Shaping a Minibinder to the Surface of Hfq

A protein surface made largely of exposed β-strands poses an awkward chemical problem. Its greasy side chains lie among charged and polar ones, so a binder must cover the former without stripping the latter of hydrogen-bonding partners. The RNA-binding protein Hfq presents such a surface, here to a helical minibinder of 94 residues. Every structure and binding outcome described here is computed, not measured.

The target sequence is: MPAEKTQNVQDVFLNYIRKNKAPVTIFLVNGVKLQGIVTWFDNFSLLLRRDGHTQLVYKHAISTIMPASPVQLFEPTKEEVEA

The starting binder is: SPIPFYIKLFFYAKGDKKGRKIAIEAYKEIMKEEGEELSDEEAKKELDEMVKVQKEQMKSGEELLPEEAKKLLKKLLKKLSKPAKEYYEPYLNQ

A model of the two together, with the target as the first chain:
Amino acid sequence: MPAEKTQNVQDVFLNYIRKNKAPVTIFLVNGVKLQGIVTWFDNFSLLLRRDGHTQLVYKHAISTIMPASPVQLFEPTKEEVEA
Amino acid sequence: SPIPFYIKLFFYAKGDKKGRKIAIEAYKEIMKEEGEELSDEEAKKELDEMVKVQKEQMKSGEELLPEEAKKLLKKLLKKLSKPAKEYYEPYLNQ
């Protein structure tokens, strides 16, 4: 899938979690929860990898994608340090 | 390839030799980027399982590409290599 800089916010988010292999919980509109690593996505679907299995998940069935850790949607331009 | 994996999986499920080869190669590339080098047999096993899940998720509908996916495939045809275009285009003309 595209990693182009002209992508909308959704594409930036999905590409970030895919490239960083960020663990996510995907909440489906029917109440099902899926956990894993997003390994690929396109306009219709994504692939979710967990425990040696890959699941195809349709985007229209997704309610929310929740990363396990806070995510930056835009590239940081400097280090921000807390003493 | 610009073809979404969902579409490749659909053609894998149809069972013809070329569609299966395309999907196997695409999936092996995805997993290689994840650090897993799969054999053709390992990739086939996982693809078969994905097809099984896909069919279960679509039991209330037809086992055909959604119209939106057909539109996308038509749009992408002009970006494909000649062999890939020749593979997908006949499906869209039926």

In the starting model, the binder's Pro4, Phe5 and Tyr6 lie against a stretch of Hfq that includes Asp42, Leu47, Leu56 and Tyr58. The second helix crosses the target's Thr39, Trp40, Arg49 and Thr54, the third touches Thr54, Leu56 and Tyr58, and the fourth reaches Phe44. Each round alters the running best, initially this design, and is judged against it.

If Ala69Tyr is applied to the binder, predicted binding stays flat. Ala69, in the fourth helix, only grazes the target's Phe44. A tyrosine could in principle stack against that ring, but this one finds no lasting partner. Elsewhere, the binder's Val53 gains contact with Hfq's Gln55, while its Glu68 loses contact with Phe44. The change is set aside.

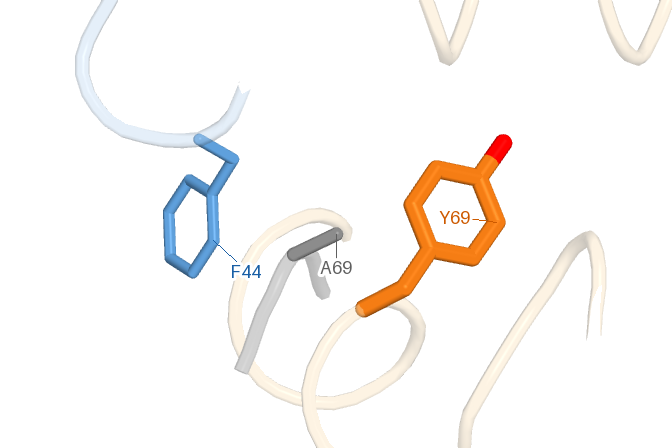
Ala69Tyr beside Hfq's Phe44, with the old side chain in gray, the new one in orange and target residues in blue. These views use one predicted model apiece and draw its polar contacts as dashes; the description keeps to bonds found in a majority of the models.

Following Pro4Leu, the complex shows impaired binding in the prediction. Pro4 sits in the loop before the first helix and rests on the target's Asp42. The leucine variant cannot be placed reliably, so its contacts are unknown. Proline restricts the backbone, and losing that restraint may unsettle the neighboring Phe5. The proline stays.

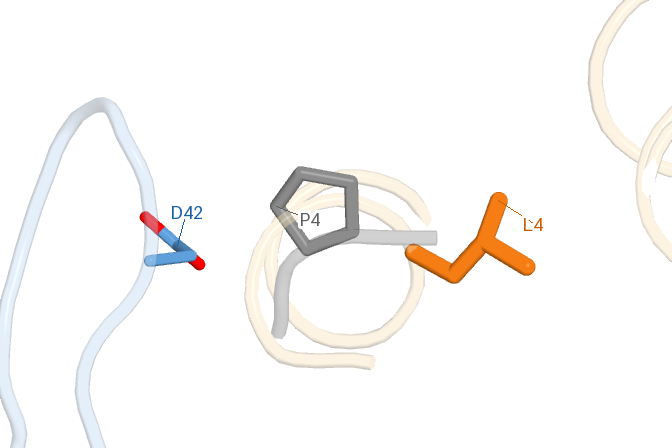
Pro4Leu near Hfq's Asp42, with the variant laid onto the earlier pose.

For Phe5Tyr together with Glu46Ala, predicted binding is lower. Phe5, in the first helix, lies on the target's Leu47 and hydrogen-bonds to Asp42 through its own backbone. Glu46, in the third helix, forms a salt bridge with Hfq's Arg49. The pair adds a hydroxyl at a greasy contact and removes a complementary charge. No dependable pose emerges, and this round cannot divide the blame. Neither change is kept.

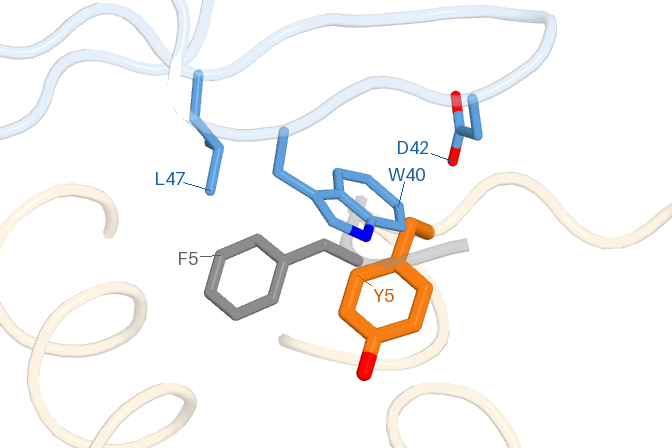
Phe5Tyr with Hfq's Trp40, Asp42 and Leu47.

If Glu34Gln is applied, binding is expected to go up. Glu34, in the second helix, rests against the target's Thr39. Glutamine preserves that contact, and the residue now also makes a backbone hydrogen bond to Hfq's Lys21. The two side chains are nearly the same size, so a neutral amide probably settles here more easily than a carboxylate, which is costly to withdraw from water. This variant becomes the running best.

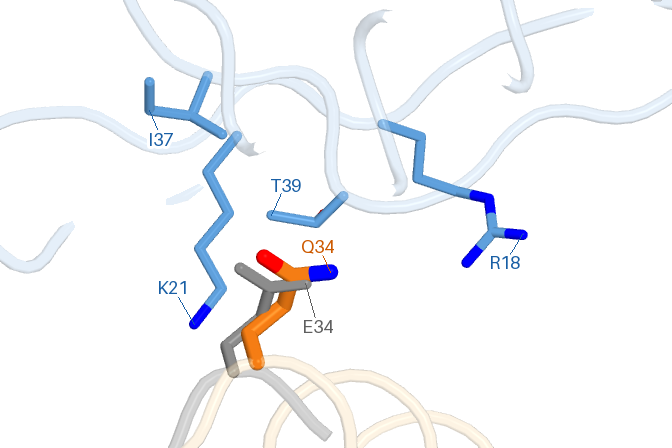
Glu34Gln among Hfq's Arg18, Lys21, Ile37 and Thr39.

Following Phe11Leu, the modelled complex shows unchanged binding. Position 11 belongs to the first helix, but neither side chain makes sustained contact with Hfq. Trading one hydrophobic residue for another away from the interface appears to matter little, and Phe11 is retained.

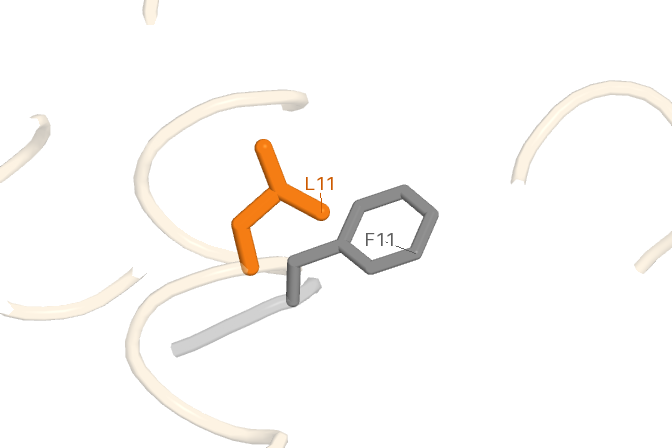
Phe11Leu, with no target residue near enough to be drawn.

For Lys79Glu, computed binding is steady. The change reverses a charge in the fourth helix, but neither lysine nor glutamate engages the target consistently. With no partner to attract or repel closely, the sign of the charge seems unimportant. The running best stands.

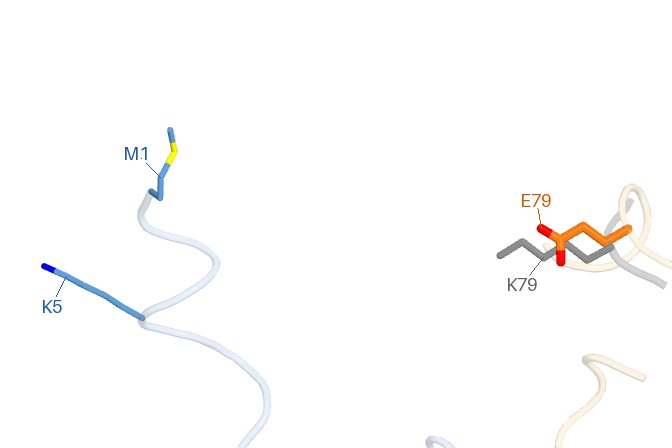
Lys79Glu with Hfq's Met1 and Lys5.

If Glu68Ala is applied, predicted binding holds level. In the running best, Glu68 of the fourth helix no longer makes steady contact with Hfq. Alanine does touch the target's Phe44, but a methyl group covers little surface, which may be why the new contact brings no clear benefit. It is not carried forward.

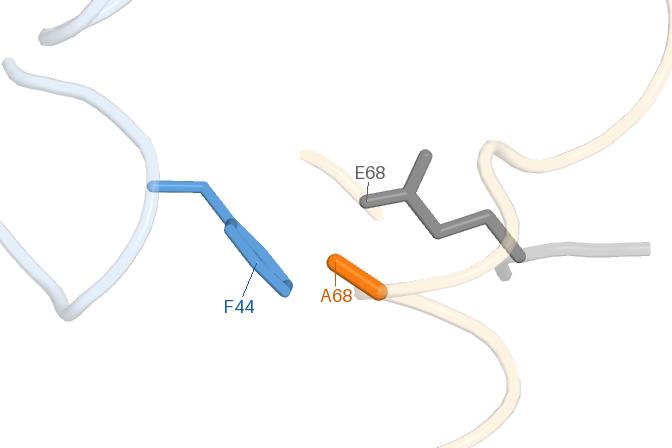
Glu68Ala beside Hfq's Phe44, with the old binder laid onto the new pose.

Following Phe5Tyr on its own, the complex shows about the same predicted binding. Tyrosine reproduces both the packing on the target's Leu47 and the backbone hydrogen bond to Asp42, although the binder's Ile30 loses touch with Leu47. The hydroxyl is accommodated in this design but adds nothing evident. That casts suspicion on Glu46Ala in the earlier pair, without settling the matter, since position 34 has changed in between. Phe5 stays.

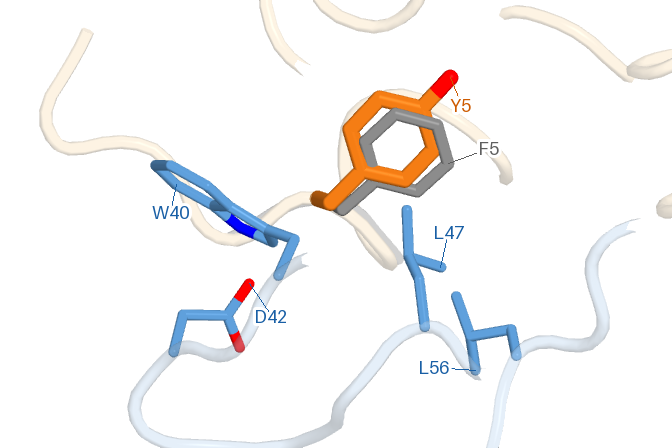
Phe5Tyr with Hfq's Trp40, Asp42, Leu47 and Leu56.

For Glu36Arg combined with Glu46Asn, predicted binding is far lower. Glu36, in the loop after the second helix, and Glu46 both form salt bridges with the target's Arg49. The variant neutralizes one acid and turns the other into a positive charge, and it has no trustworthy pose. Lost attraction and added repulsion are a likely explanation, though their shares are unknown. Both glutamates are kept.

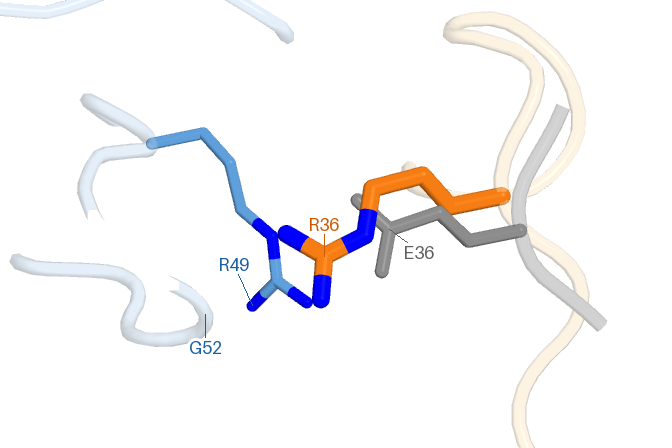
Glu36Arg near Hfq's Arg49 and Gly52, with the variant laid onto the earlier pose.

If Gln34Glu and Met50Leu are applied together, binding is predicted to go down sharply. The first undoes the change that brought the hydrogen bond to Hfq's Lys21. The second replaces a flexible third-helix side chain, which lies on the target's Thr54, with a shorter, branched one. The resulting complex is too uncertain to read. Because the starting design had a defined pose with Glu34, leucine at position 50 probably contributes to the loss. The pair is discarded.

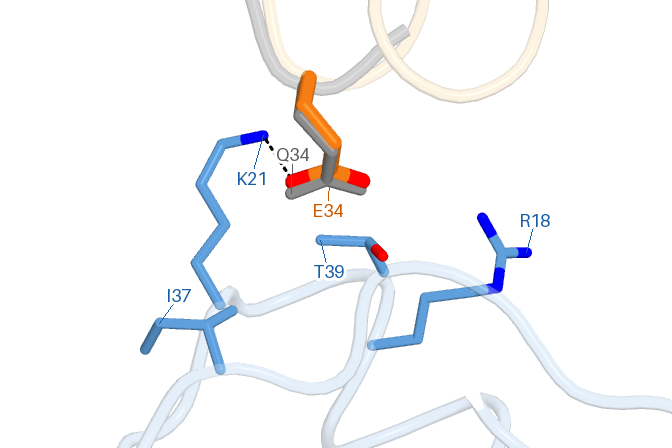
Gln34Glu among Hfq's Arg18, Lys21, Ile37 and Thr39.

Following Gln34Asn, the modelled complex shows improved binding. Asparagine keeps the backbone hydrogen bond to the target's Lys21 and the packing on Thr39, and it adds a hydrogen bond to the backbone of Thr39. Shortening the side chain by one methylene apparently brings the amide into register with the polar groups of that strand. Asn34 enters the running best.

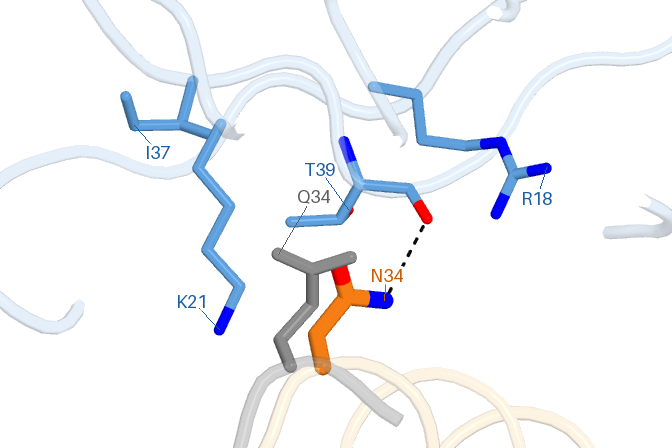
Gln34Asn among Hfq's Arg18, Lys21, Ile37 and Thr39.

For Tyr6Met together with Ala69Glu, predicted binding is higher. Tyr6, in the first helix, lies on the target's Leu56 and Tyr58, whereas methionine touches Tyr58 and Phe44. Glu69 also rests on Phe44, where alanine had no steady contact. A pliable methionine suits aromatic neighbors, and the methylenes of glutamate can lie along a ring while its charge remains in water. Fuller coverage of Phe44 may explain the gain, but neither change can be credited alone. Both are carried forward.

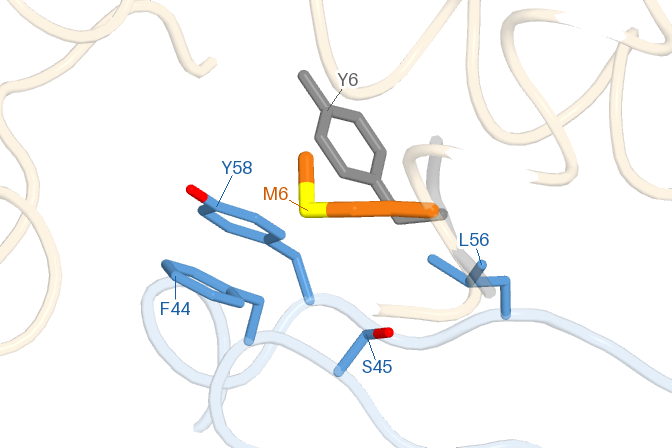
Tyr6Met with Hfq's Phe44, Ser45, Leu56 and Tyr58.

If Tyr27Met is applied, predicted binding goes down. Tyr27, in the second helix, packs against the target's Leu47 and Thr54 and hydrogen-bonds to Arg49 and Thr54. Methionine retains only the packing on Thr54. The binder's Glu46 gains a hydrogen bond to the backbone of Thr54, while its Glu69 slips off Phe44. This position seems to need a broad ring and a polar tip together, so tyrosine remains.

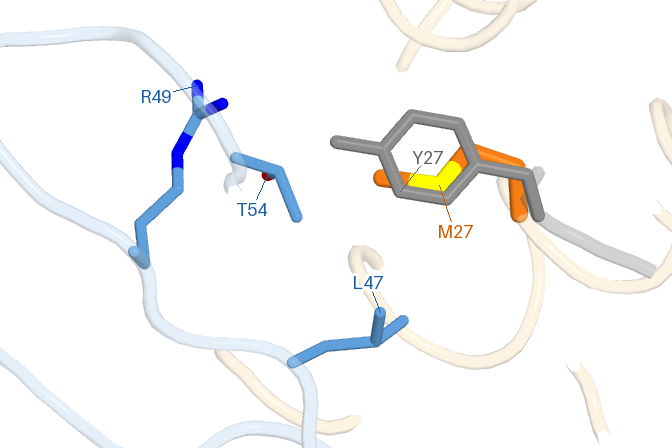
Tyr27Met with Hfq's Leu47, Arg49 and Thr54.

Following Glu63Pro, the complex shows improved binding in the model. Position 63 lies in the loop before the fourth helix, and neither residue makes lasting contact with Hfq. The new contact appears farther along, between the binder's Glu69 and the target's His60. The effect is presumably indirect, with proline stiffening the loop in a shape that presents the helix well. Pro63 joins the running best.

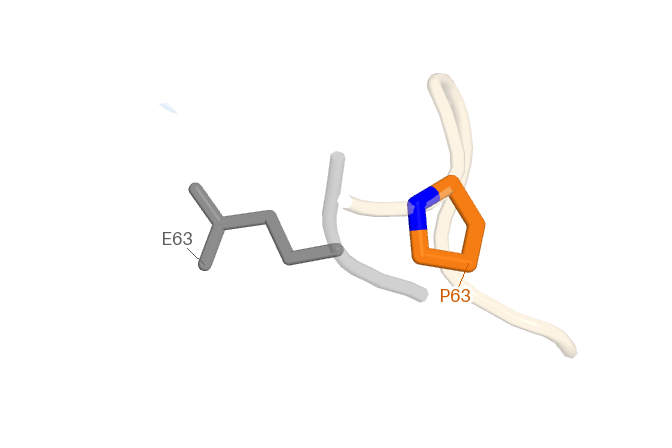
Glu63Pro, with the old binder laid onto the new pose and no target residue near enough to be drawn.

For Asn34Arg with Met50Phe, computed binding is much lower. Arginine replaces the small amide fitted against the target's Thr39 and brings a positive charge near Lys21. Phenylalanine puts a rigid ring where methionine lay on Hfq's Thr54. Either could disrupt the fit, and without a reliable pose their effects cannot be separated. Both are dropped.

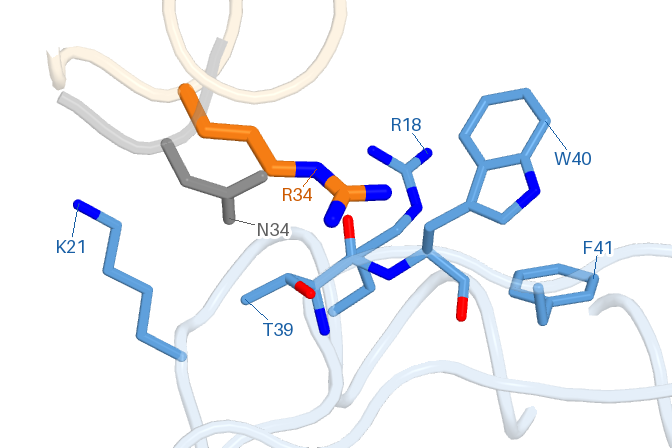
Asn34Arg near Hfq's Arg18, Lys21, Thr39, Trp40 and Phe41, with the variant laid onto the earlier pose.

If Met31Tyr and Glu36Pro are applied, binding is expected to fall steeply. Met31, in the second helix, and Glu36 both lie against the target's Arg49, and the glutamate also pairs with its charge. The variant adds bulk, removes the acid and constrains the loop all at once, and its placement on Hfq is uncertain. The result is consistent with a need to preserve the surroundings of Arg49. The running best is unchanged.

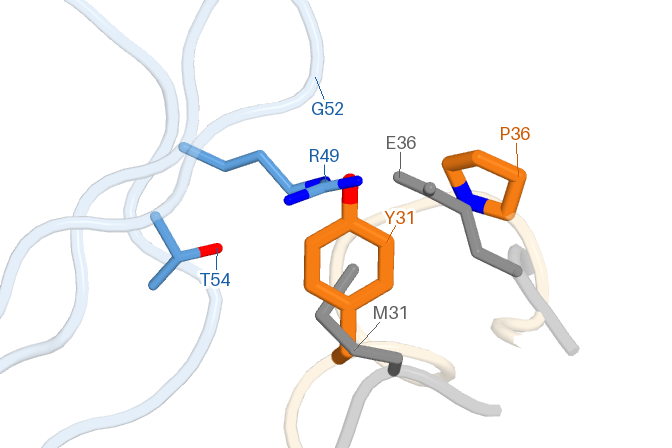
Met31Tyr and Glu36Pro near Hfq's Arg49, Gly52 and Thr54, with the variant laid onto the earlier pose.

Following Phe5Tyr in the present running best, the complex shows greatly impaired predicted binding. Tyrosine keeps the contacts with the target's Asp42 and Leu47 and also reaches Trp40. However, the binder's Tyr27 loses its packing on Leu47 and Thr54, and Ile30 again leaves Leu47. The hydroxyl seems to displace neighboring side chains more than it did in the design that tolerated it, though the contacts do not reveal why. A change that is neutral in one setting can be costly in another, and Phe5 is retained.

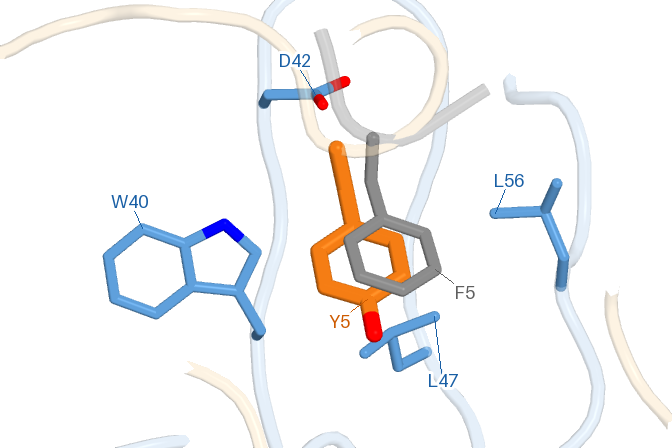
Phe5Tyr with Hfq's Trp40, Asp42, Leu47 and Leu56.

For Met6Phe, predicted binding is essentially steady. Phenylalanine keeps methionine's contacts with the target's Phe44 and Tyr58 and adds Leu56, which the binder's Phe5 now touches too. The extra contacts bring no clear advantage, suggesting that either hydrophobic side chain serves this patch adequately. Met6 stays.

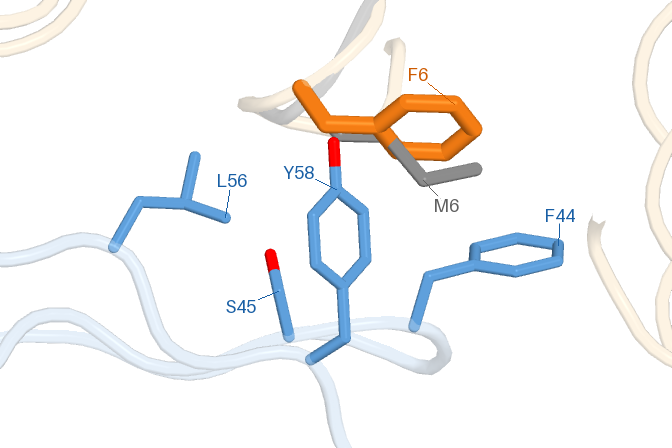
Met6Phe with Hfq's Phe44, Ser45, Leu56 and Tyr58.

The best design overall carries Tyr6Met, Glu34Asn, Glu63Pro and Ala69Glu. Its interface is modelled with confidence, and it is predicted to bind far better than the starting design.

Its sequence is: SPIPFMIKLFFYAKGDKKGRKIAIEAYKEIMKENGEELSDEEAKKELDEMVKVQKEQMKSGEPLLPEEEKKLLKKLLKKLSKPAKEYYEPYLNQ

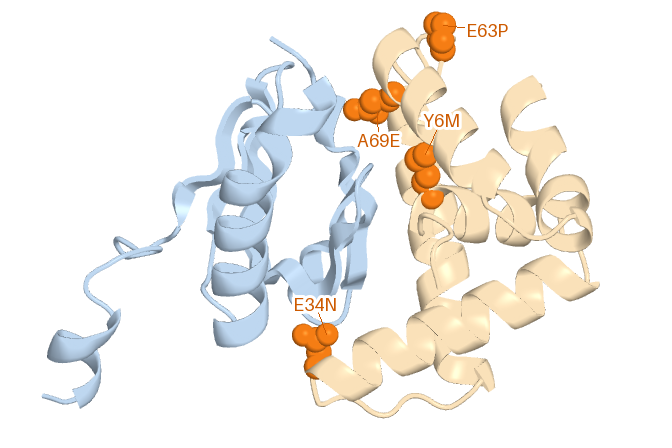
The final complex, with Hfq in pale blue, the binder in pale orange and the side chains that differ from the start as orange spheres.

Taken together, the predictions favor a binder that covers Hfq's hydrophobic side chains while satisfying the polar groups between them. The target's Leu47 is best served by the binder's Phe5, Tyr27 and Ile30, with the hydroxyl of Tyr27 available to Hfq's Arg49 and Thr54. Arg49 is flanked by the binder's Met31 and the acids Glu36 and Glu46, and Thr54 by the flexible Met50. Beside the target's Lys21 and Thr39, position 34 favors a neutral amide, preferably the short one of asparagine. Hfq's Phe44 and Tyr58 accept methionine or phenylalanine at position 6. The binder's Pro4, Leu65, Glu69, Leu72 and Leu73 complete the cover of Phe44, and proline at position 63 appears to help bring Glu69 against the target's His60.

The predictions argue against replacing Pro4 with leucine, adding a hydroxyl to Phe5 or giving up the ring and hydroxyl of Tyr27. They also disfavor removing the acids around Hfq's Arg49, putting a charge at position 34 or making position 50 branched or aromatic, although much of this evidence comes from paired changes. Additional contacts are no guarantee of better predicted binding, especially when they come at the expense of packing that is already in place.